# Designing a minibinder for bacterial 8-oxo-dGTP diphosphatase

The target is bacterial 8-oxo-dGTP diphosphatase: MTTVTAAIIIHKGKVLITRRKLNDKYLPGKWEFPGGKVEQGETPEDCLVREIKEELDLNIKITQFFGESIYEYPFFKIKLLAFLAQPVSGKIKLNDHAEARWVEIKDLNFYDFAPADLPFVEKLLKLTT

The starting binder is: NLKVEEVLRKLASMPEFLREMLEGISDAKLVAAMIEQFDEKYFDEQYEKYAKELKEKGEGHKLPALKKHMNEFKELLKKASQ

Predicted starting complex, target first:
Amino acid sequence: MTTVTAAIIIHKGKVLITRRKLNDKYLPGKWEFPGGKVEQGETPEDCLVREIKEELDLNIKITQFFGESIYEYPFFKIKLLAFLAQPVSGKIKLNDHAEARWVEIKDLNFYDFAPADLPFVEKLLKLTT
Amino acid sequence: NLKVEEVLRKLASMPEFLREMLEGISDAKLVAAMIEQFDEKYFDEQYEKYAKELKEKGEGHKLPALKKHMNEFKELLKKASQ
């Protein structure tokens, strides 16, 4: 079972969500919290800082572990670790994503999220109601 | 990563019912996980499960597309995992 990380990056009461770059024009990507696969020899936190820098040119500071979800896709399983984070420096550059958007947490229900991220969307919504 | 990109292109090229079955995977991190965890026996077990479900739902006309695309996908994952 592979461990994957997700960053819930919060700035001025809004959260950063991203939509994947489609490898073709046939399938719109789902929204997600950005992150990546944990590689050998790194912590999930270090992985997340590295991945966000690579994908978005953004430097972040991890502030808190947010939660864990085990999601069973049809042909594999992942353990998704979500962390709260804050931007420290840098301007978002879309190196891997088609779109990045700062949204109010209350509006997350309007976005079509990847299934693995839905538990964290739900948790965020509950914390702000 | 060329291997991940190739798998992403295959996923995007699949008929809609297969994209739905695979839960719309379009994320490089998930594809990388899929390649890392690839197990041919487990893949074949999941294939047979889905084929059985199609037959039970009266959707047997989709079986040729299932076989074609999932065989291609399996071989691509197998190559990428080496």
């Amino acid at each position: 079972m592979t461990t994957v990380t997700a960053a819930i990056i919060i700035h001025k009461g809004k959260v950063l969500i991203t939509r994947r770059k489609l490898n073709d024009k046939y399938l719109p990507g789902k929204w997600e919290f950005p992150g990546g696969k944990v590689e050998q020899g790194e912590t999930p936190e270090d992985c997340l800082v590295r991945e966000i820098k690579e994908e978005l040119d953004l430097n972040i500071k991890i502030t808190q572990f947010f939660g864990e979800s085990i999601y069973e896709y049809p042909f594999f399983k992942i353990k998704l670790l979500a962390f709260l984070a804050q931007p420290v420096s840098g301007k978002i550059k879309l190196n891997d994503h088609a779109e990045a958007r700062w949204v109010e947490i209350k509006d997350l229900n309007f976005y079509d999220f990847a299934p693995a991220d839905l538990p964290f969307v739900e948790k965020l919504l509950k914390l702000t109601t | 990563n060329l291997k991940v990109e190739e798998v992403l292109r295959k996923l995007a090229s699949m008929p809609e019912f297969l994209r739905e079955m695979l839960e719309g995977i379009s994320d490089a991190k998930l594809v990388a996980a899929m390649i890392e965890q690839f197990d041919e026996k487990y893949f074949d077990e999941q294939y047979e499960k889905y084929a059985k479900e199609l037959k039970e739902k009266g959707e047997g006309h989709k079986l040729p597309a299932l076989k074609k695309h999932m065989n291609e996908f399996k071989e691509l994952l197998k190559k990428a995992s080496q």

All structures and changes in binding described here are predictions, not measurements.

## Around the target's aromatic residues

The first candidate makes the substitution Glu23Lys in the starting binder, our initial baseline. Glu23, in a loop, hydrogen-bonds to target Tyr71 and touches target Tyr73 and Pro74. Predicted binding is reduced. The variant cannot be placed reliably, but losing the carboxylate's hydrogen bond may matter in this setting.

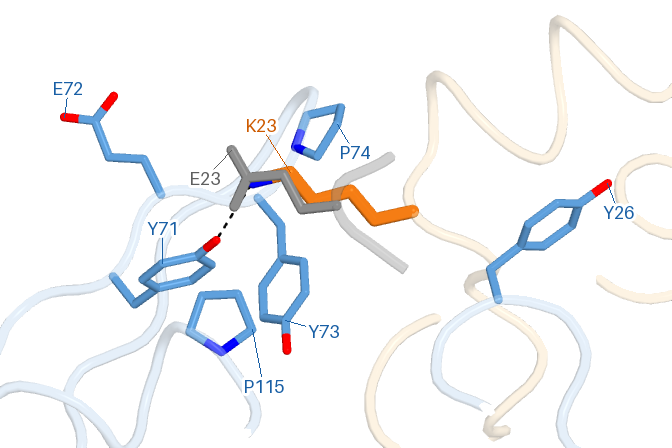
Glu23Lys with target Tyr71, Tyr73 and Pro74, showing the old side chain in gray, the new in orange and the target's residues in blue. The close-ups each come from a single predicted structure, whose polar contacts are dashed; only those that persist from model to model count as bonds in the text.

Met34Val alters a helix 3 residue that rests against target Phe76. The substitution is predicted to diminish binding. The resulting geometry is uncertain, though valine may be too short to reach the ring.

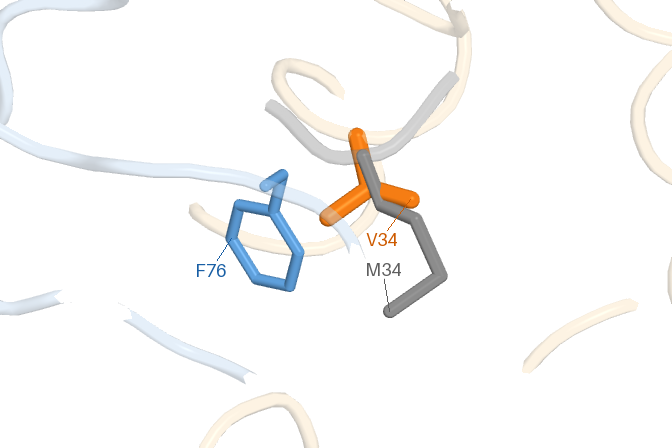
Met34Val overlaid on the baseline pose, with target Phe76.

In helix 4, Phe43Ile replaces a ring that meets target Phe75. Predicted binding falls. No dependable structure emerges, but this baseline may rely on contact between the two rings.

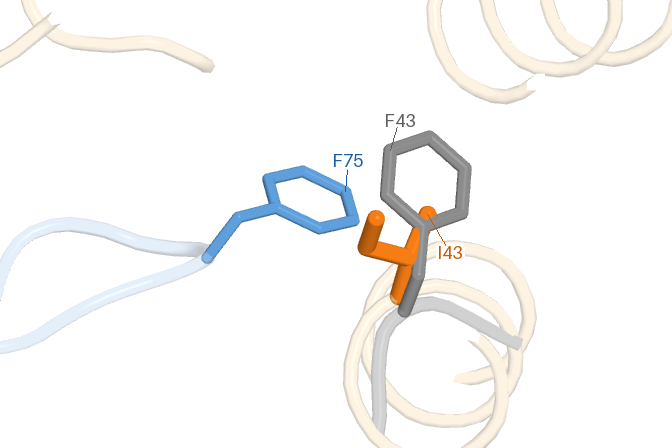
Phe43Ile overlaid on the baseline pose, with target Phe75.

Arg19Lys changes a helix 2 residue that only grazes target Leu27. Predicted binding is reduced. The charge is conserved and the new pose uncertain, so the contacts offer no explanation.

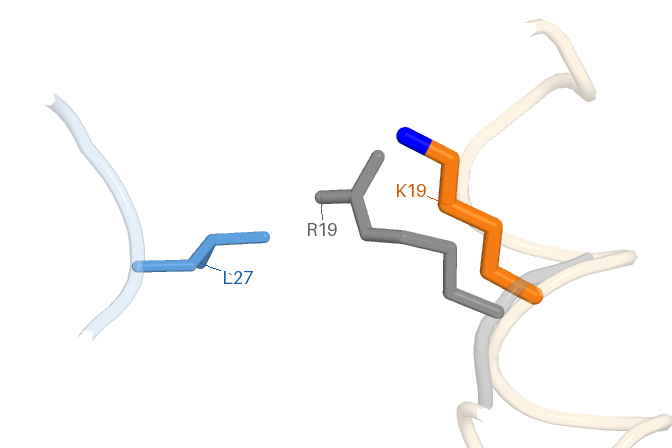
Arg19Lys beside target Leu27.

Leu30Val modifies helix 3 where it lies against target Tyr73 and Ile78. This is predicted to diminish binding. The model is unreliable, but valine, one carbon smaller, plausibly underfills this hydrophobic site.

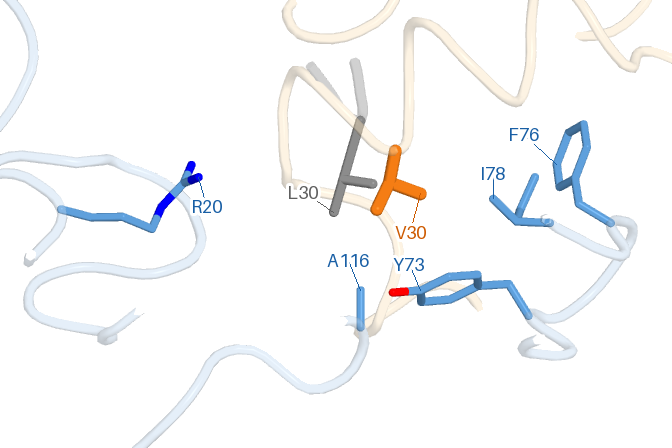
Leu30Val among target Tyr73, Phe76 and Ile78.

Phe73Leu changes a helix 5 residue with no persistent target contact. Predicted binding is improved, and this becomes the baseline. Leu73 makes no lasting contact either, but binder Glu5 replaces binder Asp27 in a salt bridge with target Arg20, and binder Ala12 reaches target Leu22. The effect may be indirect, through the way the binder's helices settle together.

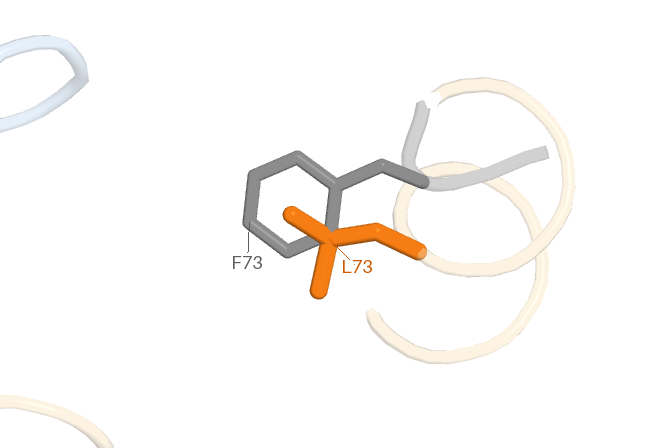
Phe73Leu, with no target residue close enough to draw.

## Toward target Glu32 and Lys37

The next candidate combines Ser26Val, Ala33Tyr and Gln37Met. Loop residue Ser26 touches target Leu22. In helix 3, Ala33 meets target Thr2 and Phe76, while Gln37 hydrogen-bonds to target Thr2 and the target's Lys77 backbone. Predicted binding is reduced, so the baseline stands. The binder shifts, with Val26 meeting target Tyr26 and Tyr33 reaching target Val4 and Lys37. Met37 lacks glutamine's hydrogen bonds. That loss or tyrosine's bulk could be responsible, but the substitutions cannot be separated.

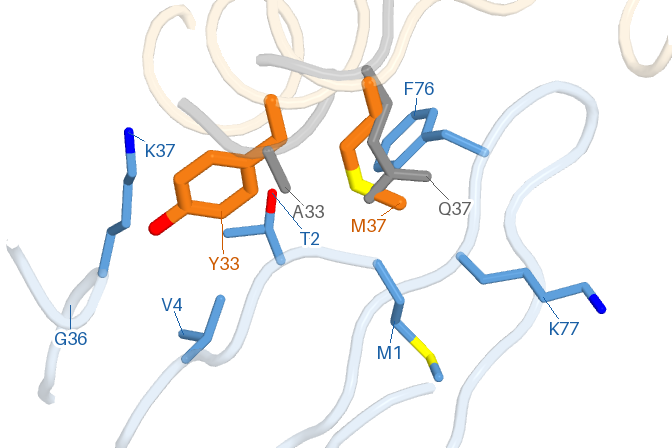
Gln37Met and Ala33Tyr with target Thr2, Val4, Lys37, Phe76 and Lys77.

Glu23Lys returns alongside Asp27Ser and Gln46Ala. Glu23 hydrogen-bonds to target Tyr71, loop residue Asp27 sits against the like-charged target Glu32, and Gln46 in helix 4 touches target Phe75. The trio is predicted to boost binding greatly, and all three enter the baseline. Ser27 hydrogen-bonds to target Glu32, Lys23 retains only target Tyr73, and Ala46 still meets target Phe75. Trading charge repulsion for a hydrogen bond is an attractive explanation, although no candidate isolates it. Given its earlier result, Lys23 may simply be tolerated here.

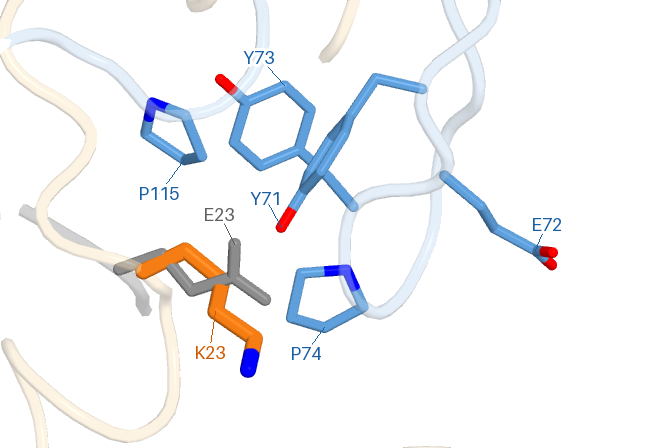
Glu23Lys with target Tyr71, Glu72, Tyr73 and Pro74.

Glu5Tyr, Ala28Asp and Glu36Trp come together. Glu5 in helix 1 forms a salt bridge with target Arg20, which Ala28 in helix 3 just brushes. Glu36, farther along helix 3, pairs with target Lys37 and hydrogen-bonds to target Thr2. Predicted binding drops sharply, and the set is discarded. There is no trustworthy pose to inspect, but removing the acidic partners of these basic target residues is a likely cost.

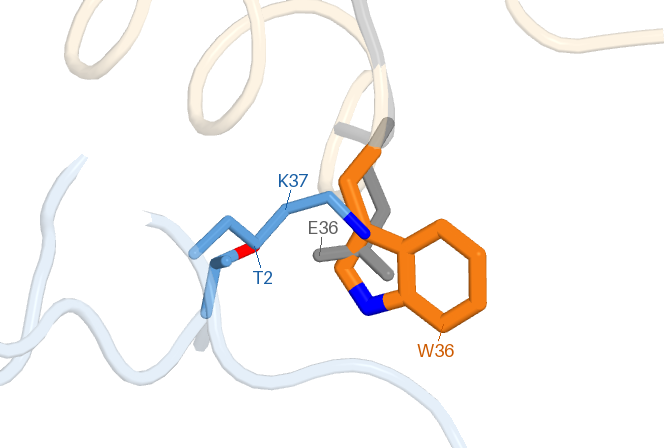
Glu36Trp with target Thr2 and Lys37.

Ala28Tyr, Lys29Tyr and Ala32Asp all lie in helix 3. Ala28 skims target Arg20, and Ala32 touches target Lys37. Lys29 forms a salt bridge with target Glu32 and hydrogen-bonds to the target backbone at Thr5 and Phe33. Predicted binding is greatly reduced, and none is kept. Tyr28 reaches target Leu22 and Asn23, and Asp32 pairs with target Lys37, but Tyr29 touches only target Val4. The gains probably cannot replace the network around lysine's charged amino group, though the blame may be shared.

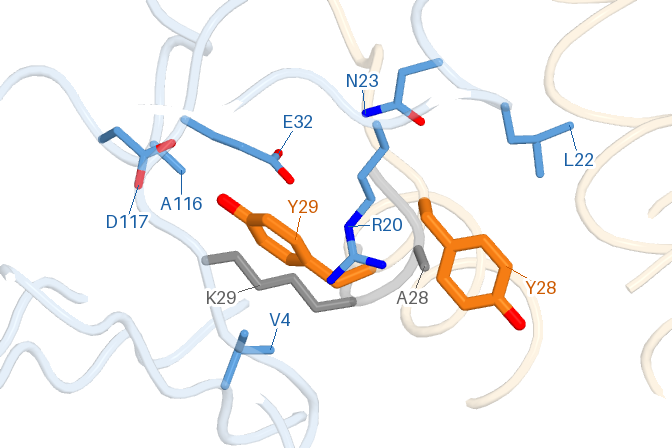
Lys29Tyr and Ala28Tyr with target Val4, Arg20, Leu22, Asn23 and Glu32.

Another candidate carries Ala12Glu, Ser26Val and Glu36Asp. Ala12 in helix 1 touches target Leu22, Ser26 now hydrogen-bonds to the target's Lys30 backbone, and Glu36 engages target Thr2 and Lys37. Together they are predicted to diminish binding, leaving the baseline in place. Glu12 gains a salt bridge with target Arg20 and Asp36 keeps its partners, but Val26 loses the backbone hydrogen bond. The missing hydroxyl is a reasonable suspect.

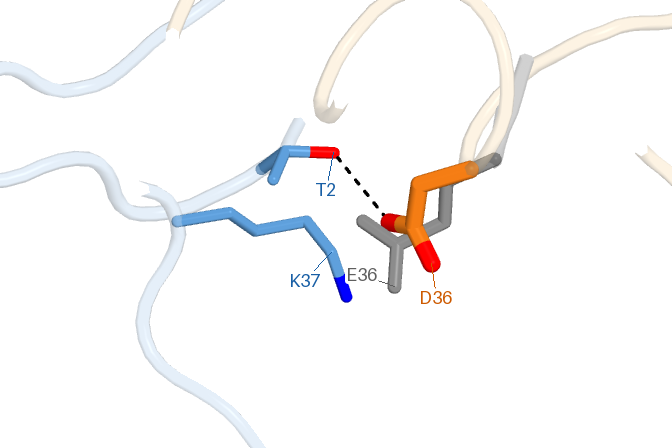
Glu36Asp with target Thr2 and Lys37.

Ser26Ile changes only that loop serine, which also nestles against target Leu22 and Gly29. A large reduction in predicted binding follows, so serine stays. Ile26 makes only glancing contacts, and the salt bridge between binder Glu5 and target Arg20 disappears. This site appears to suit a small side chain that can hydrogen-bond to the target backbone, which neither isoleucine nor valine offers.

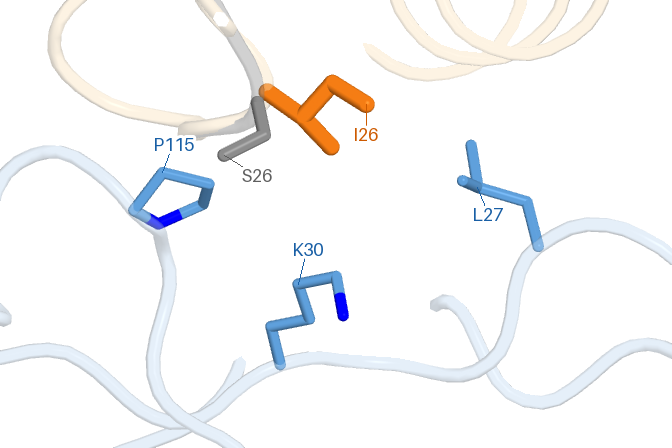
Ser26Ile with target Lys30, Leu27 and Pro115, the old binder overlaid on the new pose.

## The contact faces of binder helices 3 and 4

Leu30Ile reshapes the side chain lying against target Tyr73, Phe76 and Ile78. It is predicted to boost binding and joins the baseline. Ile30 keeps both aromatic neighbors but loses target Ile78, while binder Lys29 gains a salt bridge with target Asp117. Valine and isoleucine both branch near the backbone, so their opposite outcomes suggest that this shape helps only when leucine's volume is preserved.

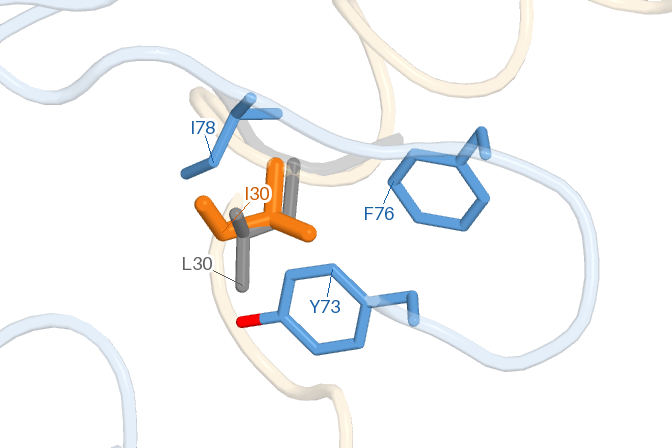
Leu30Ile among target Tyr73, Phe76 and Ile78.

Phe43Ile is tried on this baseline, where Phe43 still meets target Phe75. Predicted binding is essentially unchanged, and phenylalanine is retained. Ile43 keeps the contact, and binder Tyr42 also reaches that ring, perhaps compensating. Compared with the earlier attempt, this shows how a substitution's effect can depend on the surrounding sequence.

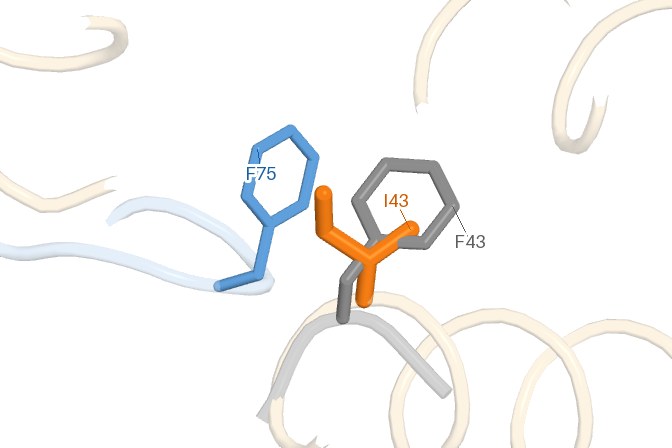
Phe43Ile beside target Phe75.

Ala32Arg replaces the small side chain touching target Lys37. Predicted binding declines, so alanine remains. Arg32 touches the same residue, and the contacts alone do not explain the result, though neighboring positive charges may be unfavorable.

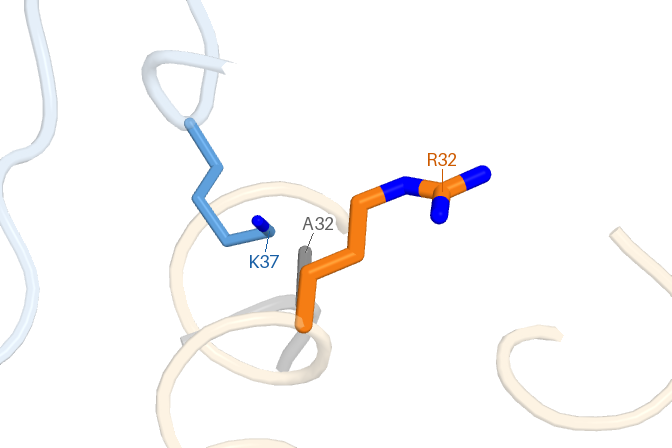
Ala32Arg beside target Lys37.

Lys23Ile, Ala33Ser and Ala46Leu are combined next. Lys23 lies against target Tyr73, Ala33 against target Thr2, and Ala46 against target Pro74 and Phe75. The combination is predicted to diminish binding severely and is dropped. Without a credible pose the cause stays open, but leucine might crowd position 46, or serine might bury an unpaired hydroxyl.

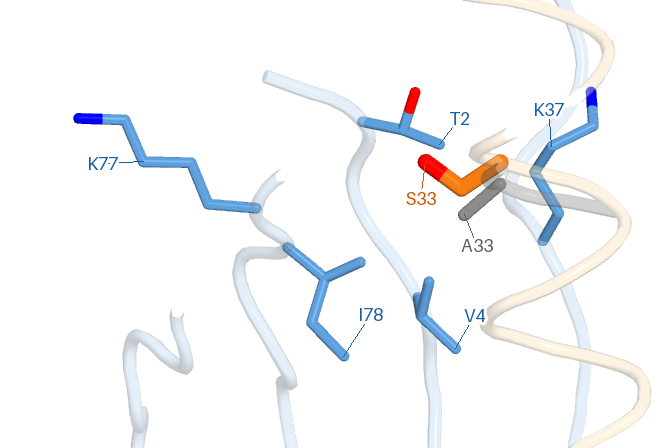
Ala33Ser overlaid on the baseline pose, with target Thr2, Val4 and Ile78.

Glu36Asp, on its own, shortens the side chain that engages target Thr2 and Lys37. Predicted binding holds about level, and glutamate stays. Asp36 preserves the hydrogen bond and salt bridge, suggesting that the carboxylate matters more than its reach. This also points toward Ala12Glu or Ser26Val as the trouble in the earlier combination.

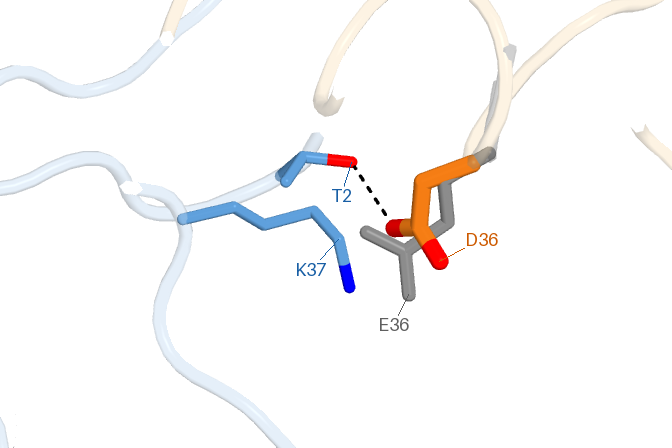
Glu36Asp beside target Thr2 and Lys37.

## The interface as a whole

The best design carries Glu23Lys, Asp27Ser, Leu30Ile, Gln46Ala and Phe73Leu, and its predicted binding is greatly improved over the start: NLKVEEVLRKLASMPEFLREMLKGISSAKIVAAMIEQFDEKYFDEAYEKYAKELKEKGEGHKLPALKKHMNELKELLKKASQ

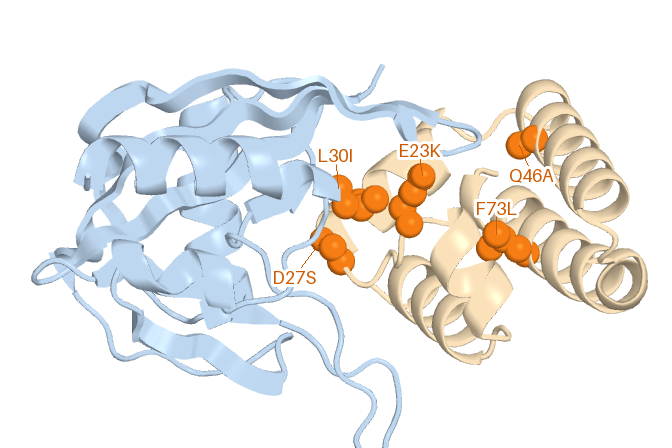
The final complex, with the target pale blue, the binder pale orange and side chains that differ from the start as orange spheres.

Against the target's Tyr73, Phe75 and Phe76, the predictions favor hydrophobic side chains of sufficient size: isoleucine at binder position 30, methionine at 34 and phenylalanine at 43, where isoleucine is tolerated in the improved background. They also favor binder Leu73, which touches target Phe75 in the final model.

Around target Glu32, they favor binder Lys29 for a salt bridge and a neutral Ser27 for a hydrogen bond. Acidic residues at binder positions 5 and 36 complement target Arg20 and Lys37, while binder Ser26 and Gln37 hydrogen-bond to the target backbone. Support for positions 5, 27, 29 and 37 comes only from combined substitutions, as does the case for alanine at 33 and 46.

The predictions argue against valine at binder positions 30 and 34, a branched hydrophobic residue at 26, arginine at 32, and trading established salt bridges or hydrogen bonds for bulk.